Target, the 5'-nucleotidase SurE: MKILITNDDGIFSEGIKTLAESLSPLGEIWVVAPDGERNAISHALTLHRPLRLIDLPHRHYAVNGTPSDCINIGVNFILKEKPGLIASGINKGGNLGDDINYSGTVAAAVEGTLMGIPSFAISLVAEKDFNFKPAADFALRLARFIIKKGLPARTLLNVNVPDTEGKEINQYKITTQGKNTHNNTIEEKIDPRGVKYYWIGRENEGFEDDDTSDLKAISQRLISITPLQVDLTHYSSFKELIKWNL

Starting design, a 92-residue minibinder: MTKYKVKLISSSIYFGSPQVTYEYKDFKVVTLYSAKEALGVVQAQDGKTGLHVLKKKKLENLSKKEVEKEIFKLMDKVIKEFEEKEKKYLSQ

Here is the predicted structure of the unmutated complex.
């Protein structure tokens, strides 16, 4: 079985290295990932410029593109067949609640799901001192289950693992996508030439009260597994809006 | 030996190949050597700016000492090119 692995943090990140090593017992590992870290890149395909591919040792490939580009090149050019599984991660930092919408890690799993390939994204919810081993161990356990049982059609899993400082974790909860509370900030800086430049920042106020949410599970030190669908239709609103007479 | 003052951050074996992470100033430099494929790889990156440089080189028929020298030479090239990109980036 071929397993395609990508990430948002780049081909040489510790998270993808640990994931690739952990999943290697399950089959032939292929890694296609961005040639460098690309923060806050949403689900996007690069259609306006050429992509470049760099062959590396051990069936690793670097791409000057998004995680979604990596999945497309991986499946359609490098493998030329659908892998049995796509895994995206392990991300430095969580992808929870509204942050899912800005996640290249999650976007790669969405891309794989659109291609009809069982896919999951996995992130380590930590701010520093990342130890990916417990998350990678859980990823192996989850991957075995997905290979055996499959996933529901057009469904991917978004997995967030709390920081255990290296201790094993197996307790998990099936969760909903929570709502983050945060404020955008703008930081003005001056470069050495005296020219102004700006950073967009975010302050996470981190408050929510939904017992089923991914954010709640993490606050309880549980692994959060959130099933996401690629169909964005809000069906309850659809049923209401078709009654409109404009 | 590299001509840049780098700090060793970590060293590991990845699929049987030595991988080493260094820090230079405020960015990271990773090296990988595959004896099986006779290939050296070096990457510098900065998550803050998104700037990165990745280079590879065939290292056939070399001793362990010679491989180390060639990896450091490649690292020097990568750091130099990264700093040139950084200078151009900041001047825009």
């Amino acid at each position: 079985m071929k397993i395609l692995i990508t990430n948002d943090d780049g081909i040489f990140s510790e998270g993808i290295k640990t994931l690739a090593e952990s999943l290697s017992p399950l089959g032939e590992i292929w890694v296609v990932a961005p040639d460098g870290e690309r923060n806050a890149i949403s689900h996007a395909l690069t259609l306006h410029r050429p992509l470049r591919l760099i062959d590396l040792p051990h069936r690793h490939y670097a791409v000057n593109g998004t995680p979604s580009d990596c999945i497309n090149i991986g499946v359609n050019f490098i493998l030329k067949e659908k892998p049995g599984l796509i895994a995206s991660g392990i991300n430095k930092g969580g992808n929870l609640g509204d942050d899912i919408n800005y996640s290249g890690t999650v976007a790669a799993a969405v891309e794989g799901t659109l291609m009809g390939i069982p896919s999951f994204a996995i992130s380590l919810v930590a701010e520093k001192d990342f130890n990916f081993k417990p998350a990678a161990d859980f990823a192996l356990r989850l991957a075995r289950f997905i290979i055996k049982k499959g996933l529901p059609a057009r469904t991917l899993l978004n997995v967030n693992v709390p920081d255990t400082e290296g201790k094993e974790i197996n307790q998990y909860k099936i969760t909903t996508q929570g709502k983050n509370t945060h404020n955008n900030t703008i930081e003005e800086k001056i470069d050495p030439r005296g020219v102004k430049y700006y950073w967009i920042g975010r302050e996470n106020e981190g408050f929510e009260d939904d017992d089923t949410s991914d954010l709640k599970a993490i606050s309880q030190r549980l692994i959060s597994i959130t099933p996401l669908q690629v169909d964005l239709t809000h069906y309850s609103s659809f049923k209401e809006l078709i009654k409109w007479n404009l | 030996m590299t001509k840049y003052k780098v700090k060793l951050i970590s060293s590991s074996i990845y699929f049987g190949s030595p991988q080493v992470t260094y820090e230079y100033k405020d960015f990271k430099v990773v090296t990988l050597y595959s004896a099986k494929e006779a290939l050296g790889v070096v990457q510098a990156q900065d998550g803050k700016t998104g700037l990165h440089v990745l280079k590879k080189k065939k290292l056939e028929n070399l001793s362990k000492k010679e491989v180390e020298k060639e990896i450091f030479k490649l690292m020097d090239k990568v750091i130099k090119e990264f700093e040139e990109k950084e200078k151009k980036y900041l001047s825009q």

The site centres on target F12, L56 and P57, a hydrophobic patch that the binder covers with its β-strands. On one flank are target H58 and H60 and a helix bearing K17, A20 and E21; on another are I54, D55 and the D35 to R38 loop. Every structure and binding effect here is computed, not measured. Each variant is built on the incumbent, the best design so far.

## Variant 1

With S10H+F15V+K48M, predicted binding is greatly weakened relative to the starting design, which remains the incumbent. Binder F15 reaches from a loop to target A20, E21, S24 and H58, whereas binder S10 only grazes target E14 and K48 has no steady partner. The variant cannot be placed reliably on the target. Valine may be too short to replace the ring, though the other changes could contribute.

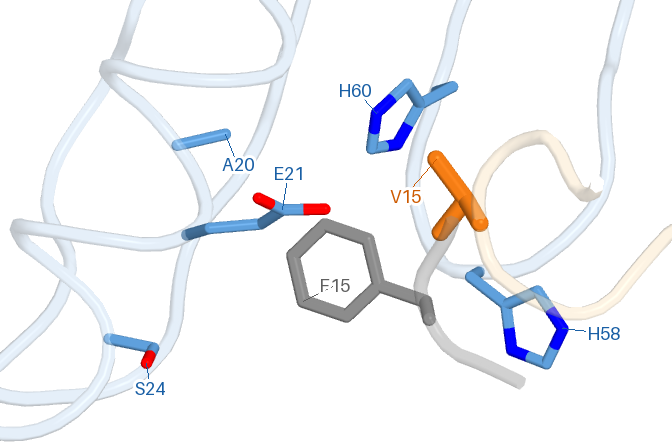
F15V, with the old side chain in gray, the new one in orange, and target A20, E21, S24, H58 and H60 in blue. The close-ups each come from a single predicted structure, whose polar contacts are dashed; the description keeps to bonds found in a majority of the models.

## Variant 2

The Y14W+V30Y form is predicted to perform far worse than the incumbent. Binder Y14, on strand 1, lies against target K17, E21 and H60 and hydrogen-bonds to H60. Tryptophan, lacking the hydroxyl, loses that bond and the E21 contact. On strand 3, binder Y30 touches target F12 as valine did. Elsewhere, the binder's F15 backbone gains a hydrogen bond to target H58, but its E37 loses one and its V41 leaves target P57, suggesting that the larger rings shift the fit.

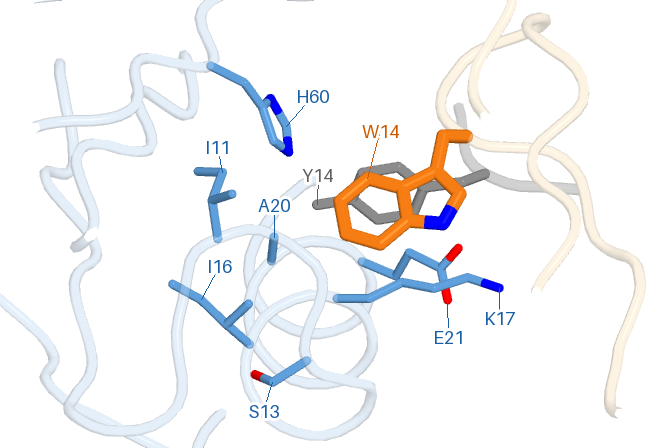
Y14W beside target K17, A20, E21 and H60.

## Variant 3

The binder receives S17I+E68K, and the computed outcome is essentially no change, so the incumbent stays. Binder S17, on strand 2, touches and hydrogen-bonds to target H58; isoleucine rests on target P57 instead. Binder Q45 gains a hydrogen bond to target E37, while binder E37 loses its bond to the H58 backbone and V41 its P57 contact. These exchanges may roughly cancel. Binder position 68, in the helix, makes no lasting contact either way.

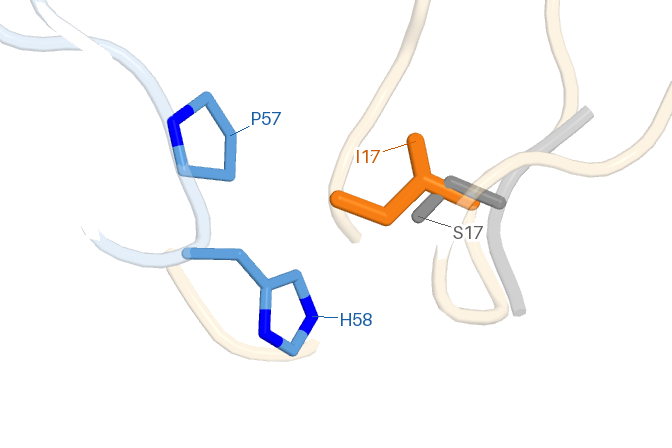
S17I with target P57 and H58.

## Variant 4

What F15I+K56L does, basically, is cut predicted binding sharply, leaving no dependable pose. Isoleucine is hydrophobic, but its β-branched shape may fit poorly where binder F15 met the target helix. On strand 5, binder K56 had leaned on target I54 and hydrogen-bonded to the D55 backbone, which a leucine side chain cannot do. Either change could be responsible.

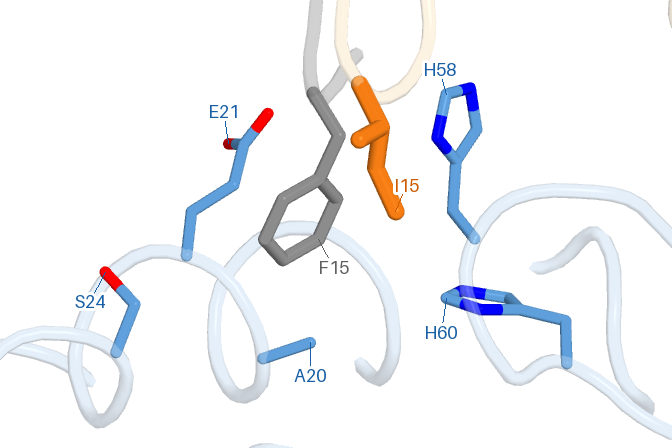
F15I near target A20, E21, S24, H58 and H60.

## Variant 5

Carrying F15D+L39Y, the binder is predicted to underperform the incumbent by a wide margin. Its placement is uncertain, so the explanation rests on the old contacts. Aspartate would remove the ring's packing and bring a negative charge near target E21. Tyrosine also adds bulk on strand 4, where binder L39 sat against target P57.

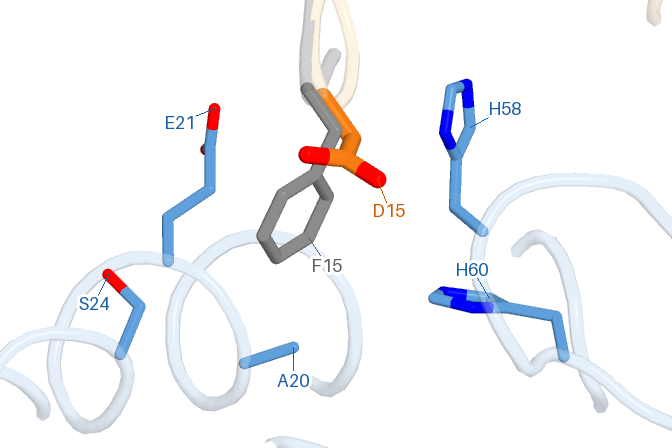
F15D laid onto the earlier design's pose, with target A20, E21, S24, H58 and H60.

## Variant 6

Where Q19M+L39V is made, predicted affinity climbs, and both changes enter the incumbent. Binder Q19, on strand 2, only brushed target F12, E14 and K17. Methionine settles against F12 and K17, plausibly because a flexible nonpolar chain suits an aromatic ring and the hydrocarbon stem of lysine. Binder V39 keeps the target P57 contact with less bulk. The new packing points to M19, but neither change is tested alone.

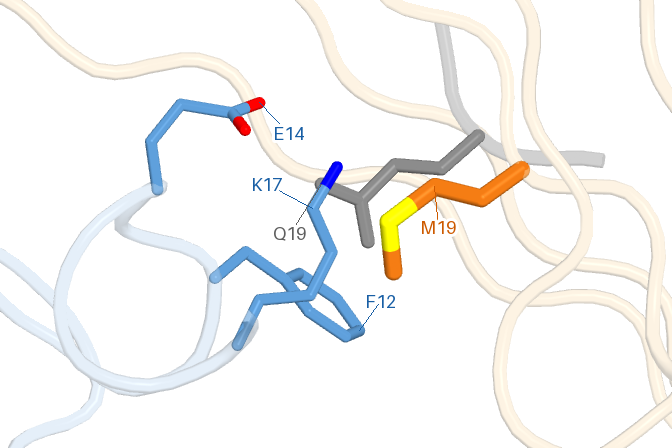
Q19M with target F12, E14 and K17.

## Variant 7

For F15L+Q43E, the prediction is weakened binding relative to the incumbent. There, binder F15 reaches target A20, E21, S24, I29, H58 and H60; leucine retains only H58. On strand 4, binder E43 still touches target F12 but loses glutamine's hydrogen bond to the target D35 backbone, consistent with a carboxylate lacking the amide's donor.

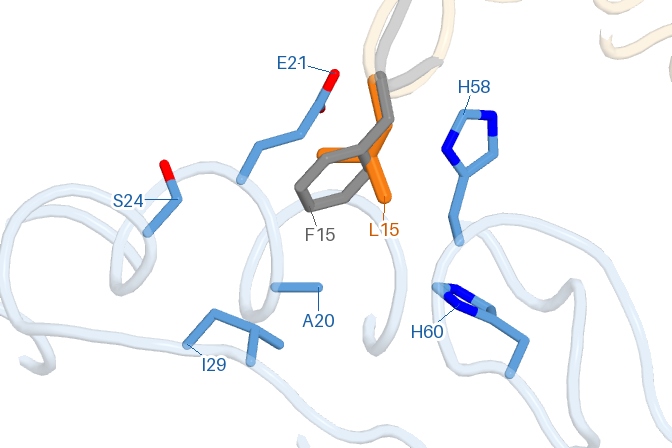
F15L among target A20, E21, S24, I29, H58 and H60.

## Variant 8

Against the target, the V41S+Q43R+T49I form is expected to do far worse than the incumbent, and no clear binding mode emerges. Binder V41, on strand 4, contacted target F12, L56 and P57, so serine would put a small polar group at the hydrophobic centre. Arginine would add charge nearby, where binder Q43 met target F12 and D35. Binder T49, a loop residue without a stable contact, is a less likely cause.

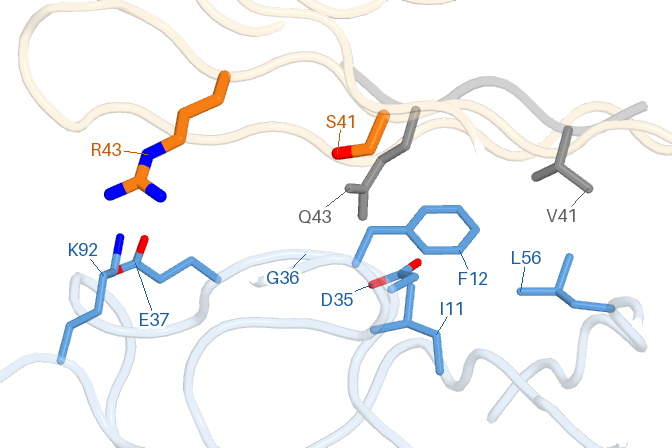
V41S+Q43R laid onto the earlier design's pose, near target F12, D35, G36, E37 and L56.

## Variant 9

The changes are Y14D+F15G+L54I, and the modelled outcome is a steep decline, with no trustworthy pose. Losing both neighbouring binder rings probably strips the packing from the target helix and histidines, while aspartate may repel target E21. Any effect at binder L54, which reached target I54 and L56 from strand 5, cannot be separated out.

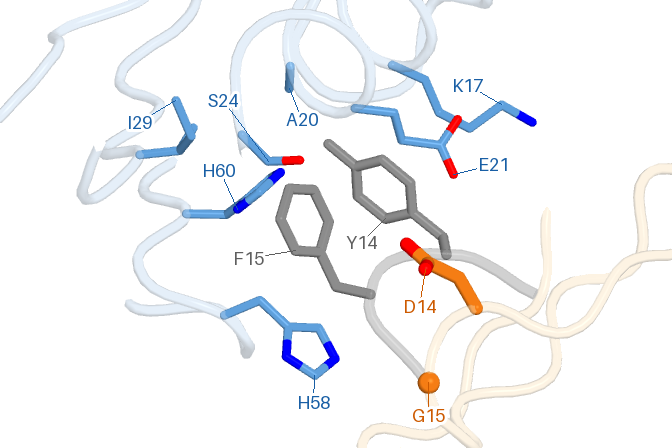
Y14D+F15G laid onto the earlier design's pose, with target K17, A20, E21, H58 and H60.

## Variant 10

What E37N+Q92E does is reduce predicted binding. Binder E37, in a loop, rested on target P57 and hydrogen-bonded to the H58 backbone. Asparagine hardly reaches either, perhaps because it is shorter. The binder's terminal residue 92 gives up only a glancing contact with target D191. Binder L54 also leaves target L56, for no evident local reason.

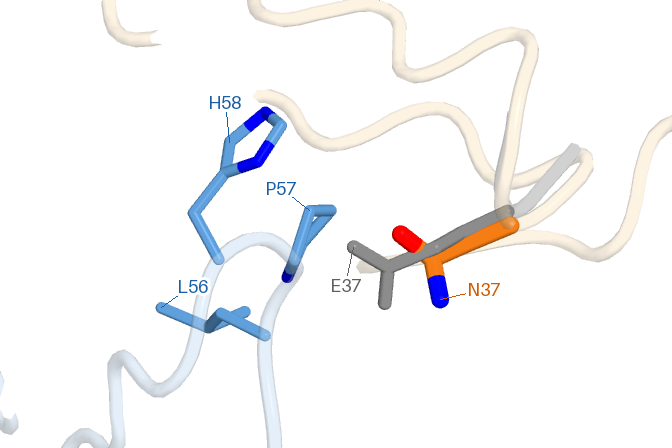
Binder E37N beside target L56, P57 and H58.

## Variant 11

With I13R+Y14W, the binder falls far short of the incumbent in predicted binding. On strand 1, binder I13 merely skimmed target E21, whereas R13 makes a backbone hydrogen bond to target K17. Binder W14 keeps target K17 and the H60 hydrogen bond, but trades E21 for F12. Meanwhile binder M19, Q45 and L54 lose their packing against target K17, G36 and L56, respectively. Both W14 variants fare badly, so a lost H60 bond cannot be the shared explanation; disturbed packing could be.

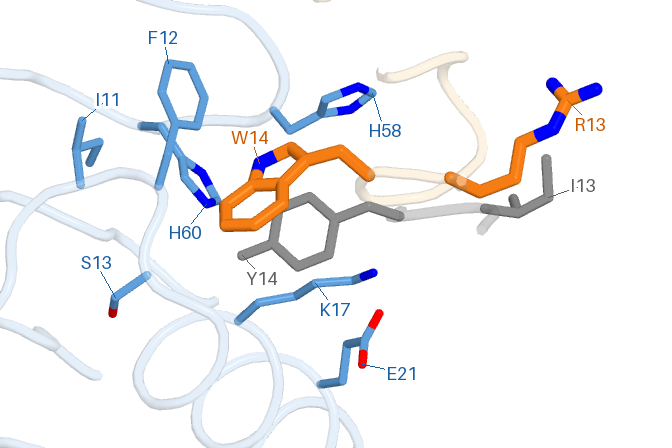
I13R+Y14W with target F12, K17, E21, H58 and H60.

## Variant 12

Once F15M+L32W+Q43F is made, computed affinity rises, and this becomes the incumbent. Binder M15 keeps target A20, E21, H58 and H60, though not S24 or I29. On strand 3, binder W32 retains leucine's contacts with target F12 and P57 and extends to H58 and H60. Binder F43 stays on target F12 without the D35 hydrogen bond, and binder Q45 lets go of target G36 and the E37 backbone. Broader aromatic packing may outweigh those losses, but the credit belongs to the combination.

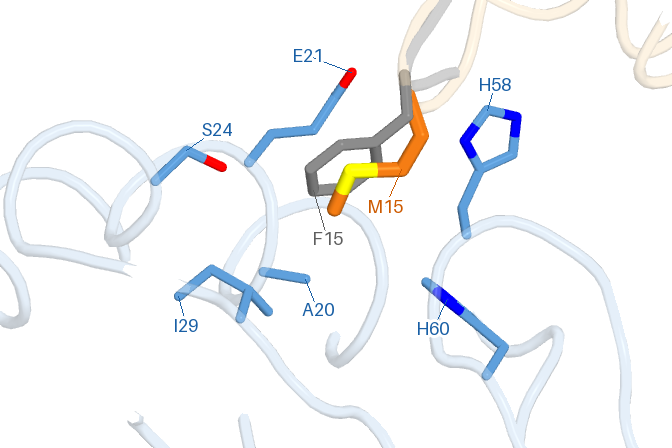
F15M among target A20, E21, S24, I29, H58 and H60.

## Variant 13

For M15Y+H52K, the computed call is much weaker binding than the incumbent's. Binder Y15 holds target A20, H58 and H60 but loses E21, and binder S17 stops packing against H58. On strand 5, binder H52 touched target D35 and G36 and hydrogen-bonded to D35. Lysine forms a salt bridge with D35, but loses G36 and sits close to target R38, whose positive charge may offset the benefit.

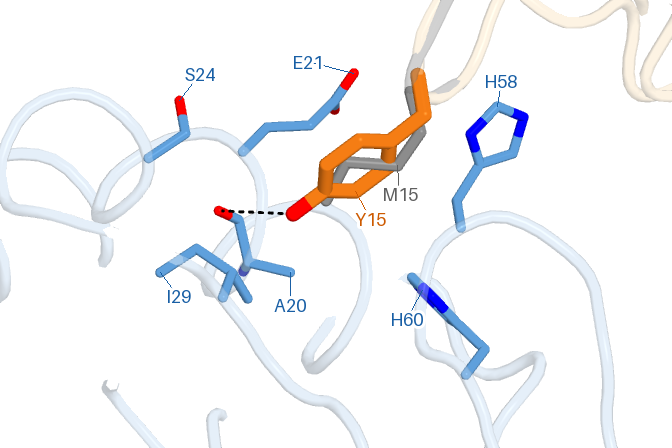
M15Y near target A20, E21, H58 and H60.

## Variant 14

The A35P+K36E+V39M form is predicted to perform on a par with the incumbent and is not carried forward. In the binder loop, position 35 still lacks a steady contact, and E36 gains only a faint one with target H58. Binder M39 meets target P57 just as valine and leucine did, suggesting a tolerant position.

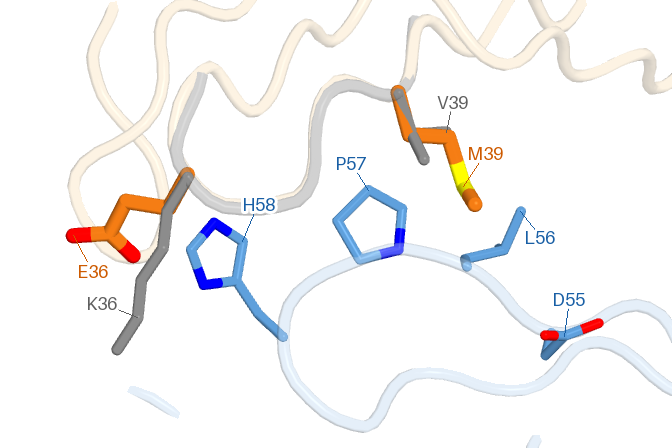
K36E+V39M with target D55, L56, P57 and H58.

## Variant 15

The binder takes on M15E+F43M, and the result is a large decline in predicted binding, so the incumbent stands. Binder E15 keeps target H58 and H60 but loses A20 and E21, as might follow from repulsion between the glutamates. Binder S17 also loses its packing against H58. Binder M43 still touches target F12, although removing its ring may cost something too.

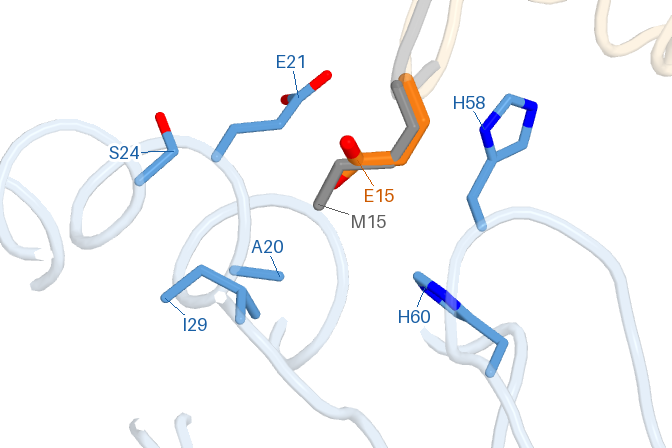
M15E beside target A20, E21, H58 and H60.

## The resulting design

The best design overall is variant 12, carrying F15M+Q19M+L32W+L39V+Q43F. It is predicted to bind far better than the start, with a confidently modelled interface.

Final sequence: MTKYKVKLISSSIYMGSPMVTYEYKDFKVVTWYSAKEAVGVVFAQDGKTGLHVLKKKKLENLSKKEVEKEIFKLMDKVIKEFEEKEKKYLSQ

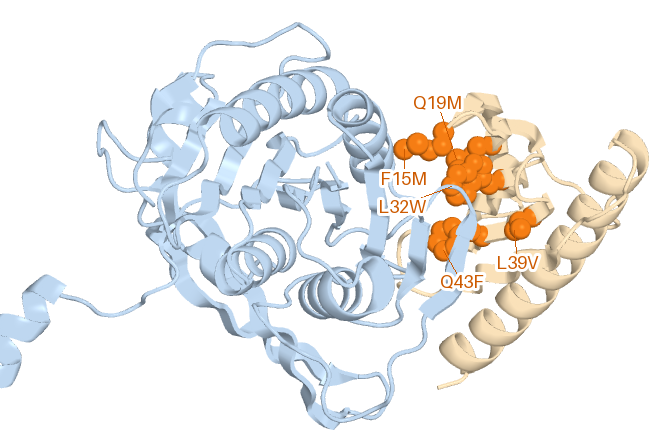
The final complex, with the target in pale blue, the binder in pale orange and side chains that differ from the start as orange spheres.

The predictions favor a hydrophobic sheet face over target F12 and P57: methionine at binder 19, tryptophan at 32, valine at 41 and phenylalanine at 43, with L54 alongside. Binder 39 appears to accept leucine, valine or methionine. Against the target helix and histidines, they favor tyrosine at binder 14 and methionine or phenylalanine at 15. Polar contacts line the rim, with binder S17 and E37 hydrogen-bonding to target H58, binder H52 to target D35, and binder K56 forming a salt bridge with target D55.

Since changes always come in groups, the things to avoid are inferences: tryptophan at binder 14; small, branched or acidic residues, or tyrosine, at 15; a polar residue at 41; charge at 43; a shorter side chain at 37; and lysine at 52, close to target R38.